User: How can a small helical binder cover a surface where leucines and tryptophans lie among charged and polar side chains? The target is a Microbacterium nucleotidyltransferase, possibly a single domain of it.

Target sequence: MPPHQTALNLALRSGVDLGHAWVQELADGLGVRVLFLKGPTLSRQGLRAERTSSDVDVLVDPVAFDRLCAEIVARGWQERPAPLIGRLTSVHSSTFLHPYWPCDLDVHRHYPGMLVDPGTAFDALWAEHETSVFAQRSCTVPSRLSNIVILALHSLRGTRRQARHVTELEALVKVVLTPAERAHLPGLASRTGTAATLAEVFRRMGVVVPVDPRERDSAAARRWRERVASGSFGSYFWFAALRDARGLDRAVIASRAIWPSRSDLLLSRPETVDTTVGRTAARLRRWGRGVRSVPRALGAMTLNTRNTSIEPGGPRWN

Starting minibinder: MRKLKFEVPEKEYEFFKIAFEYFKERTGSEEEAFEKLLELVLRFYPEKKEENKELVEEIREEVRRE

Structure prediction before any mutation:
């Protein structure tokens, strides 16, 4: 039972609204720039019909990320612990829990799929930010056009796992852009490093966005295409981490993939009986699942690497 | 005539002012808004619940009279 749901009667909607206001007030007091991602703003910008938000998502000026997070902790929030693979793959954000608040804070240092320096990407988004009111507080959010880019990256990462992300992408490519937005999009894509990662999205929207071959053929763009093609399954992240690691780190990652630590096991599978027998049984169940999933992950990485080297466009989702 | 005393760290003061205005708009009642504000403050500072229990009951009683 989460404590924030049984004490003091704070509804989720109010917790989300006040959470935005709280983070904005905190950031302003520190002189830190922030942009609230997705959430209720998407509906107000005509990008999503309706949706109950369950978290506060915020992108922070990267140079100030550690400082904002430290202040969040100093104010009674606790960073959510993550298993090793989560830490290896989620270096872009931290999630914070408060025992008496009905929603979490998800704080981002950078946004996946933006292939330029995170500070450069943030400055590009900030340059055209808008404001939206949450709990009577004016909060800074990305422009409608910037949110189209962010939502496209979000949905593209999840298309192989969830049918709703394909539906979201199909709706997104049909969004009507104003003439100013249509004219502005190529420059925004260049400054955020999304020309290659969203090439198919932009093509489907009918917007010509030039793609620098160096960006398209970069290691970062290749890894993005692999991630999209793999469906972001957990075994992909383990193999990607092993491929990128060197020396002793590779041995550590491999041993943890095969035999997770007690803490990693309990974080990823909280139902595990915390005894030697229970943990061993859970590890063996993990092996059974892995036997089925590993060939698919390796095949996706191998096939997508070959296909990507000869295909001129960006990732496809159908 | 009543002065309600409740201490908060200076860094949270502006947020609680915003929250009070938010609750006033949603409830239409200063008494109910203050009740909700006090409950919100005690979420941040649960160690102060015992020393403020009489204040909490007092404001709840005033809200009920409405």
């Amino acid at each position: 039972m989460p404590p924030h749901q049984t004490a003091l009667n704070l509804a989720l909607r109010s917790g989300v609204d006040l959470g935005h206001a709280w983070v904005q007030e905190l950031a302003d007091g520190l002189g830190v720039r922030v942009l609230f991602l997705k959430g209720p703003t998407l509906s107000r910008q005509g990008l999503r019909a309706e949706r109950t938000s369950s978290d506060v998502d915020v992108l922070v000026d990267p140079v100030a990320f550690d400082r904002l997070c430290a202040e969040i902790v100093a104010r009674g929030w606790q960073e959510r612990p993550a298993p090793l693979i989560g830490r290896l793959t989620s270096v872009h954000s931290s999630t914070f829990l408060h025992p008496y608040w009905p929603c979490d804070l998800d704080v981002h240092r950078h946004y996946p799929g933006m292939l330029v320096d995170p500070g450069t990407a943030f400055d590009a988004l900030w340059a055209e930010h808008e404001t939206s009111v949450f709990a009577q507080r004016s909060c800074t959010v990305p422009s409608r056009l910037s949110n189209i880019v962010i939502l496209a990256l979000h949905s593209l990462r999840g298309t192989r796992r969830q049918a709703r992300h394909v539906t979201e992408l199909e709706a997104l490519v049909k969004v009507v852009l104003t003439p100013a937005e249509r004219a502005h999009l190529p420059g925004l894509a260049s400054r955020t490093g999304t020309a290659a990662t969203l090439a198919e999205v932009f093509r489907r929207m009918g917007v010509v966005v030039p793609v620098d071959p160096r960006e398209r053929d970069s290691a970062a763009a290749r890894r993005w295409r692999e991630r999209v093609a793999s469906g972001s399954f957990g075994s992909y992240f383990w193999f990607a981490a092993l491929r990128d690691a060197r020396g002793l780190d590779r041995a550590v990652i491999a041993s943890r993939a095969i035999w997770p630590s007690r803490s990693d096991l309990l974080l990823s599978r909280p139902e595990t009986v915390d005894t030697t027998v229970g943990r061993t049984a859970a590890r063996l169940r993990r092996w059974g699942r892995g036997v089925r999933s590993v060939p698919r992950a390796l095949g996706a990485m191998t096939l997508n690497t070959r296909n990507t080297s000869i295909e001129p466009g960006g990732p496809r989702w159908n | 005539m009543r002065k309600l005393k409740f201490e908060v760290p200076e860094k949270e003061y502006e947020f609680f002012k915003i929250a009070f205005e938010y609750f006033k708009e949603r409830t239409g009642s200063e008494e109910e808004a203050f009740e909700k504000l006090l409950e919100l403050v005690l979420r941040f500072y649960p160690e102060k619940k015992e020393e403020n229990k009489e204040l909490v009951e007092e404001i709840r009683e005033e809200v009920r009279r409405e």

Expert: It has to bury the greasy groups while accommodating their polar neighbours. Initially, binder Phe15, Tyr22 and Phe23 gather around target Leu18, while binder Phe44 lies against target Trp22 and Trp101. All structures and effects on binding here are computed, not measured.

User: Is weaker binding expected from changing binder glutamate 14 to aspartate and phenylalanine 44 to leucine?

Expert: Yes, far weaker binding is predicted. Glu14 sits near the like-charged target Glu25, and Phe44 touches both tryptophans, but the variant has no reliable pose, so neither replacement can be singled out. The starting design remains the parent sequence, on which the next variant is built.

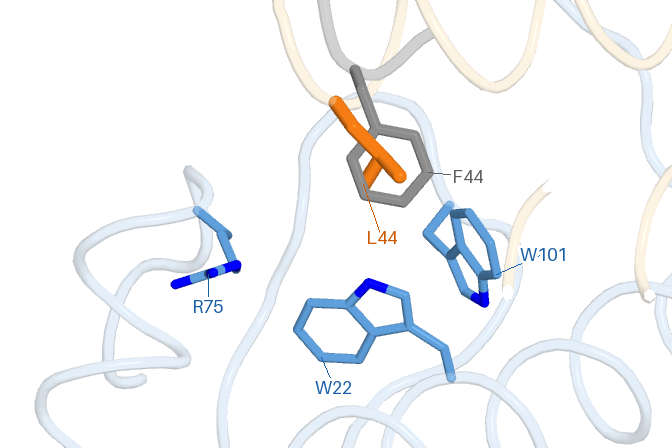
Phenylalanine 44 (gray) to leucine (orange), with target Trp22, Arg75 and Trp101 in blue. In every panel, a dashed line is a polar contact in that particular model; some don't hold up in repeat predictions, and the text doesn't count them.

User: Does changing glutamate 14 to arginine, phenylalanine 23 to tyrosine and arginine 43 to isoleucine push predicted affinity up or down?

Expert: Up, in the prediction. Arg14 turns a likely repulsion into a salt bridge with target Glu25, and Tyr23 stays on target Leu18. Ile43 gives up arginine's hydrogen bonds to the target backbone but keeps its packing on Leu8, Leu10 and Tyr100, adding Trp101. Their separate contributions are unknown, and all three enter the parent sequence.

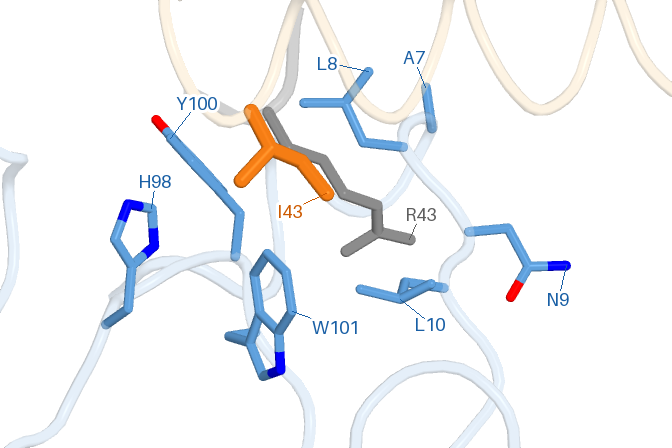
Arginine 43 to isoleucine, among target Leu8, Leu10, Tyr100 and Trp101.

User: What happens to binding with tyrosine 23 to serine?

Expert: Predicted binding gets weaker. Tyrosine rests against target Leu18, whereas serine makes no lasting contact, probably because it is too short. Tyr23 stays.

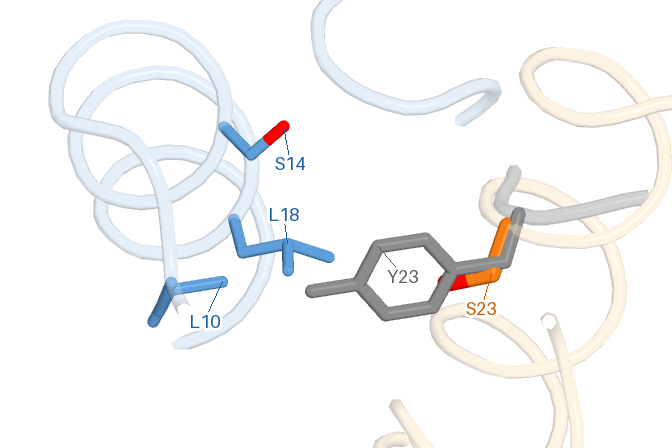
Tyrosine 23 to serine, near target Leu10, Ser14 and Leu18.

User: Is the variant with phenylalanine 6 to leucine and glutamate 39 to aspartate expected to bind less well than the parent sequence?

Expert: No, better binding is predicted, and both are carried forward. Position 6 has no steady hold on the target either way, and position 39 goes from grazing target Ala7 and Leu8 to grazing Leu8 and Asn9. These contacts don't explain the gain.

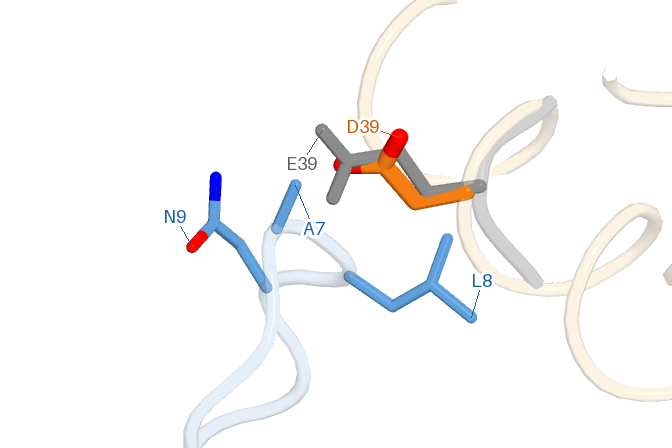
Glutamate 39 to aspartate, beside target Ala7, Leu8 and Asn9.

User: Which way does computed affinity move with glutamate 12 to isoleucine, glutamate 25 to tryptophan and lysine 36 to alanine?

Expert: Sharply down, as modelled, so none is kept. In the parent sequence, Glu12 forms a salt bridge with target Arg75, Glu25 hydrogen-bonds to target Gln136, and Lys36 brushes target Asn9. Removing these polar groups may be costly, but the variant cannot be placed with confidence.

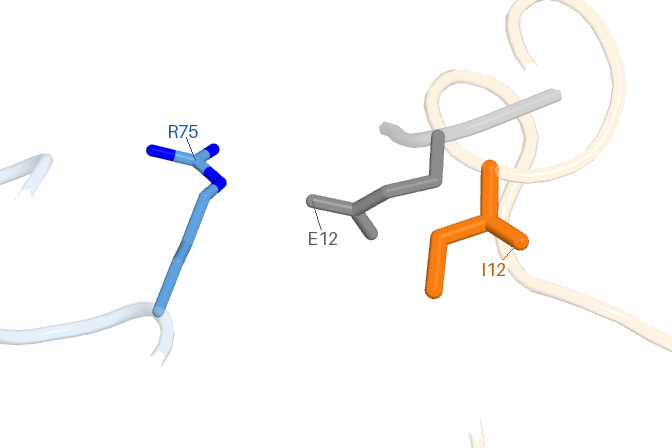
Glutamate 12 to isoleucine near target Arg75, with the variant laid onto the earlier design's pose.

User: What if we go with lysine 36 to leucine?

Expert: Predicted binding is roughly unchanged. Either side chain only skims target Asn9. Binder Asp39 gains a hydrogen bond to that residue's backbone without evident benefit, and Lys36 stays.

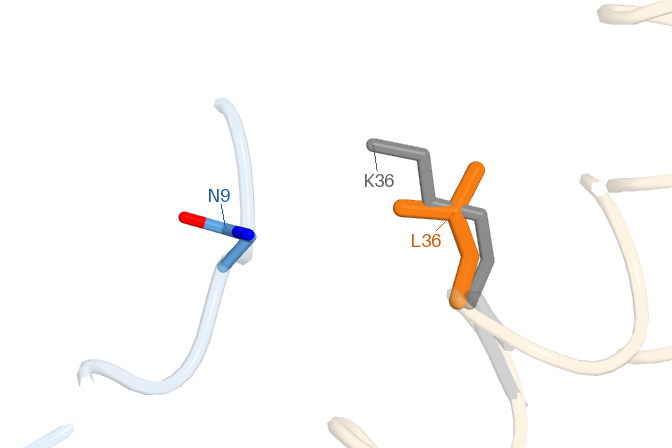
Lysine 36 to leucine, beside target Asn9.

User: Would one expect tyrosine 23 to isoleucine to weaken binding?

Expert: Yes, much weaker binding is expected. Isoleucine still reaches target Leu18, but the pose shifts, and binder Tyr22 loses its hydrogen bond to target Ser14. Together with the serine result, this suggests that the position needs a ring's shape and reach, beyond simple greasiness. Tyr23 is retained.

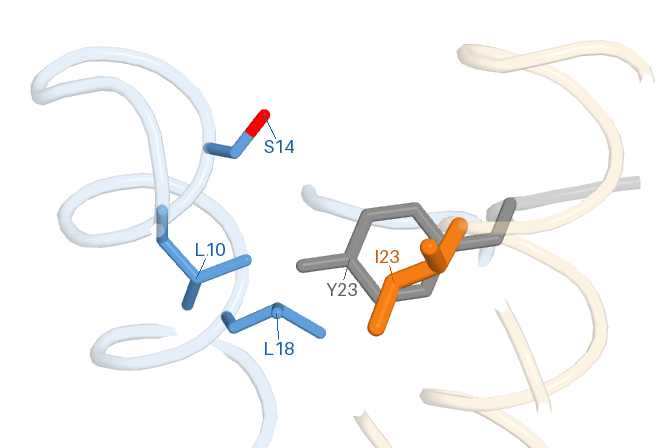
Tyrosine 23 to isoleucine, near target Leu10, Ser14 and Leu18.

User: Does phenylalanine 44 to methionine raise or lower modelled affinity?

Expert: It raises predicted affinity and joins the parent sequence. Methionine keeps the contacts with target Trp22 and Trp101. Nearby, binder Leu40 gains target Leu10 and binder Leu42 gains target Leu8, although binder Ile43 leaves Trp101. A flexible side chain may let this helix settle more snugly.

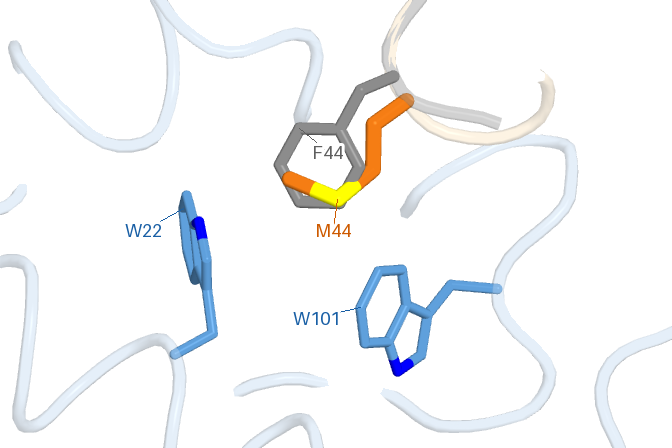
Phenylalanine 44 to methionine, against target Trp22 and Trp101.

User: What comes of arginine 26 to leucine plus isoleucine 43 to tyrosine?

Expert: Modelled binding gets far weaker, and neither is kept. Leu26 removes a positive charge near target Arg13 and just brushes Ser14. Tyr43 holds target Tyr100 but loses Leu8 and Leu10. Its ring may fit poorly there, though the pairing leaves the cause uncertain.

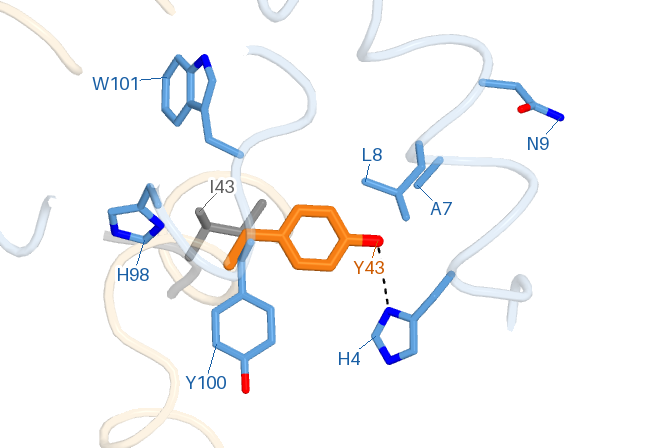
Isoleucine 43 to tyrosine, among target Leu8, His98, Tyr100 and Trp101.

User: Is the leucine 42 to glutamate variant predicted to bind less well than the parent sequence?

Expert: Yes, weaker binding is expected. Leucine lies against target Leu8, while glutamate finds no stable partner, and binder Leu40 slips off target Leu10. The lost nonpolar contact plausibly matters, at least in this sequence. Leu42 stays.

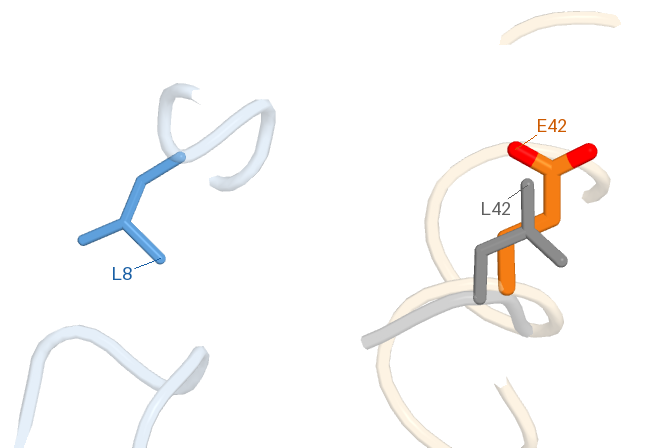
Leucine 42 to glutamate, near target Leu8.

User: Does binder glutamate 25 to tyrosine send computed affinity up or down?

Expert: Down, by prediction. A hydrogen bond to target Gln136 gives way to simple packing, which may suit that amide less well. The glutamate remains.

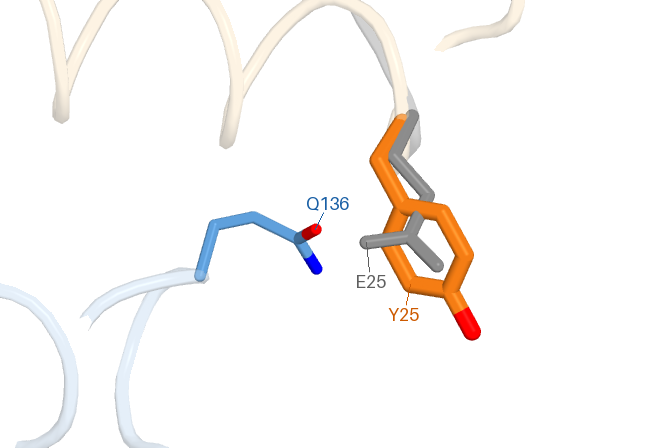
Binder glutamate 25 to tyrosine, beside target Gln136.

User: What happens when lysine 36 to leucine and leucine 42 to glutamate come together?

Expert: Computed binding hardly changes. Position 36 has no steady target contact before or after, and Glu42 again loses target Leu8. The contacts don't show why the pair is tolerated when Glu42 alone is not. The parent sequence stands.

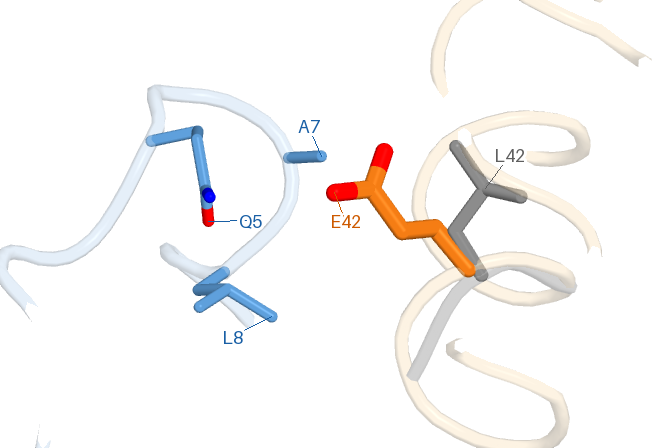
Leucine 42 to glutamate, with target Gln5, Ala7 and Leu8.

User: Would one expect a loss of binding from glutamate 12 to arginine?

Expert: Yes, a large loss is predicted. Glu12 currently hydrogen-bonds to target Trp22 and pairs with Arg75. Arginine does neither, and is presumably repelled by Arg75. Glu12 stays.

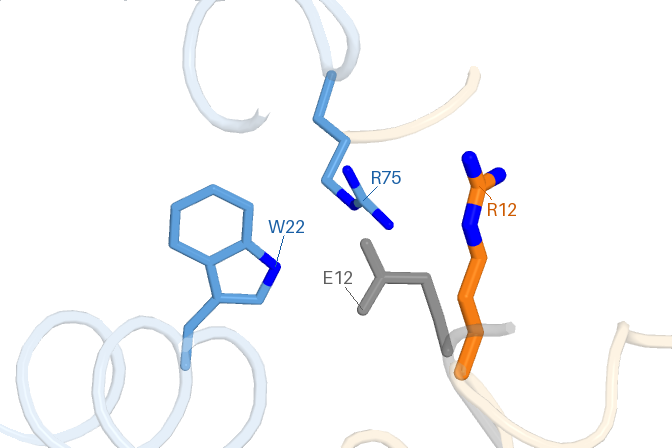
Glutamate 12 to arginine, near target Trp22 and Arg75.

User: In which direction does isoleucine 43 to aspartate push modelled affinity?

Expert: Far down, according to the prediction. The pose shifts, and position 43 leaves target Leu8, Leu10 and Tyr100 for a faint contact with Gln136. Burying a carboxylate in that nonpolar patch is probably too costly, so Ile43 is kept.

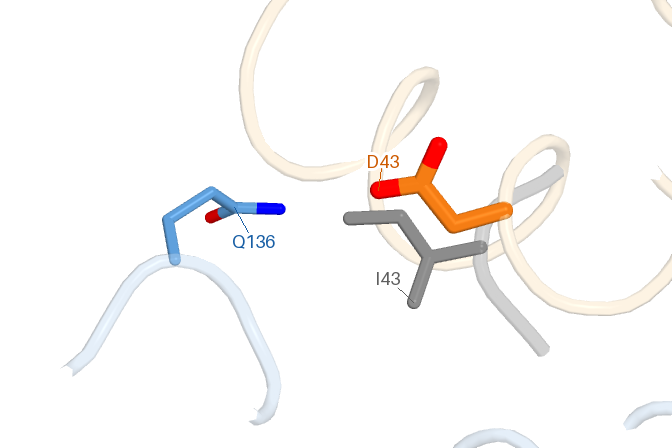
Isoleucine 43 to aspartate near target Gln136, with the old binder laid onto the new pose.

User: What happens with glutamate 12 to aspartate, glutamate 25 to arginine and leucine 42 to glutamate?

Expert: Predicted binding stays about the same, and none is adopted. Asp12 keeps the salt bridge to target Arg75 but not the hydrogen bond to Trp22. Arg25 merely grazes target Gln136, and Glu42 loses target Leu8. This suggests that charge matters more than length at position 12, though the replacements may offset one another.

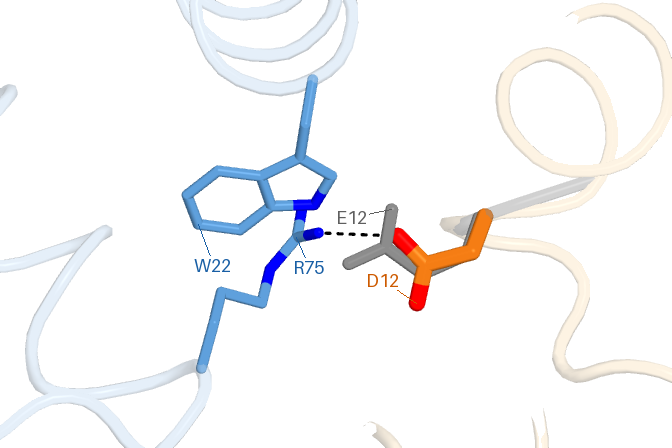
Glutamate 12 to aspartate, near target Trp22 and Arg75.

User: Which design comes out best, and what does this target want?

Expert: The best carries Leu6, Arg14, Tyr23, Asp39, Ile43 and Met44, and is predicted to bind far better than the start.

Final sequence: MRKLKLEVPEKEYRFFKIAFEYYKERTGSEEEAFEKLLDLVLIMYPEKKEENKELVEEIREEVRRE

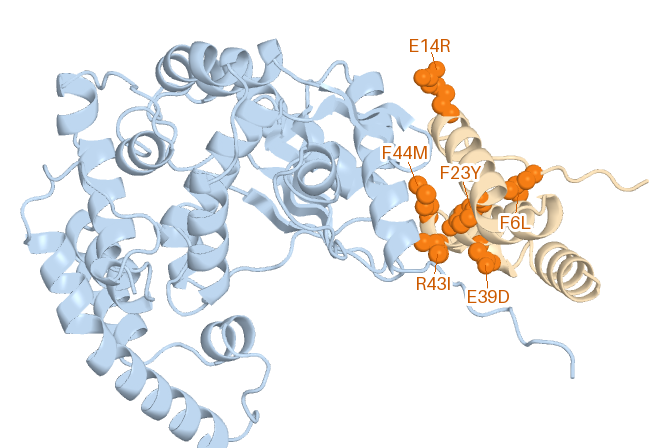
The final complex, with the target pale blue, the binder pale orange and the side chains that differ from the start as orange spheres.

The predictions favor a nonpolar core with complementary charges around it. Binder Phe15, Tyr22 and Leu40, never varied, cover target Leu18, alongside position 23, where an aromatic ring is preferred. Isoleucine suits position 43, against target Leu8, Leu10 and Tyr100, and methionine suits position 44, against the tryptophans.

At the edge, they favor an acid at position 12 for target Arg75 and, less certainly, arginine at 14 for target Glu25. Binder Leu42 and Glu25 are preferred over the single replacements tried, though some combinations tolerate their loss. The predictions argue against a positive charge at 12, serine or isoleucine at 23, and aspartate, or possibly a bulky ring, at 43.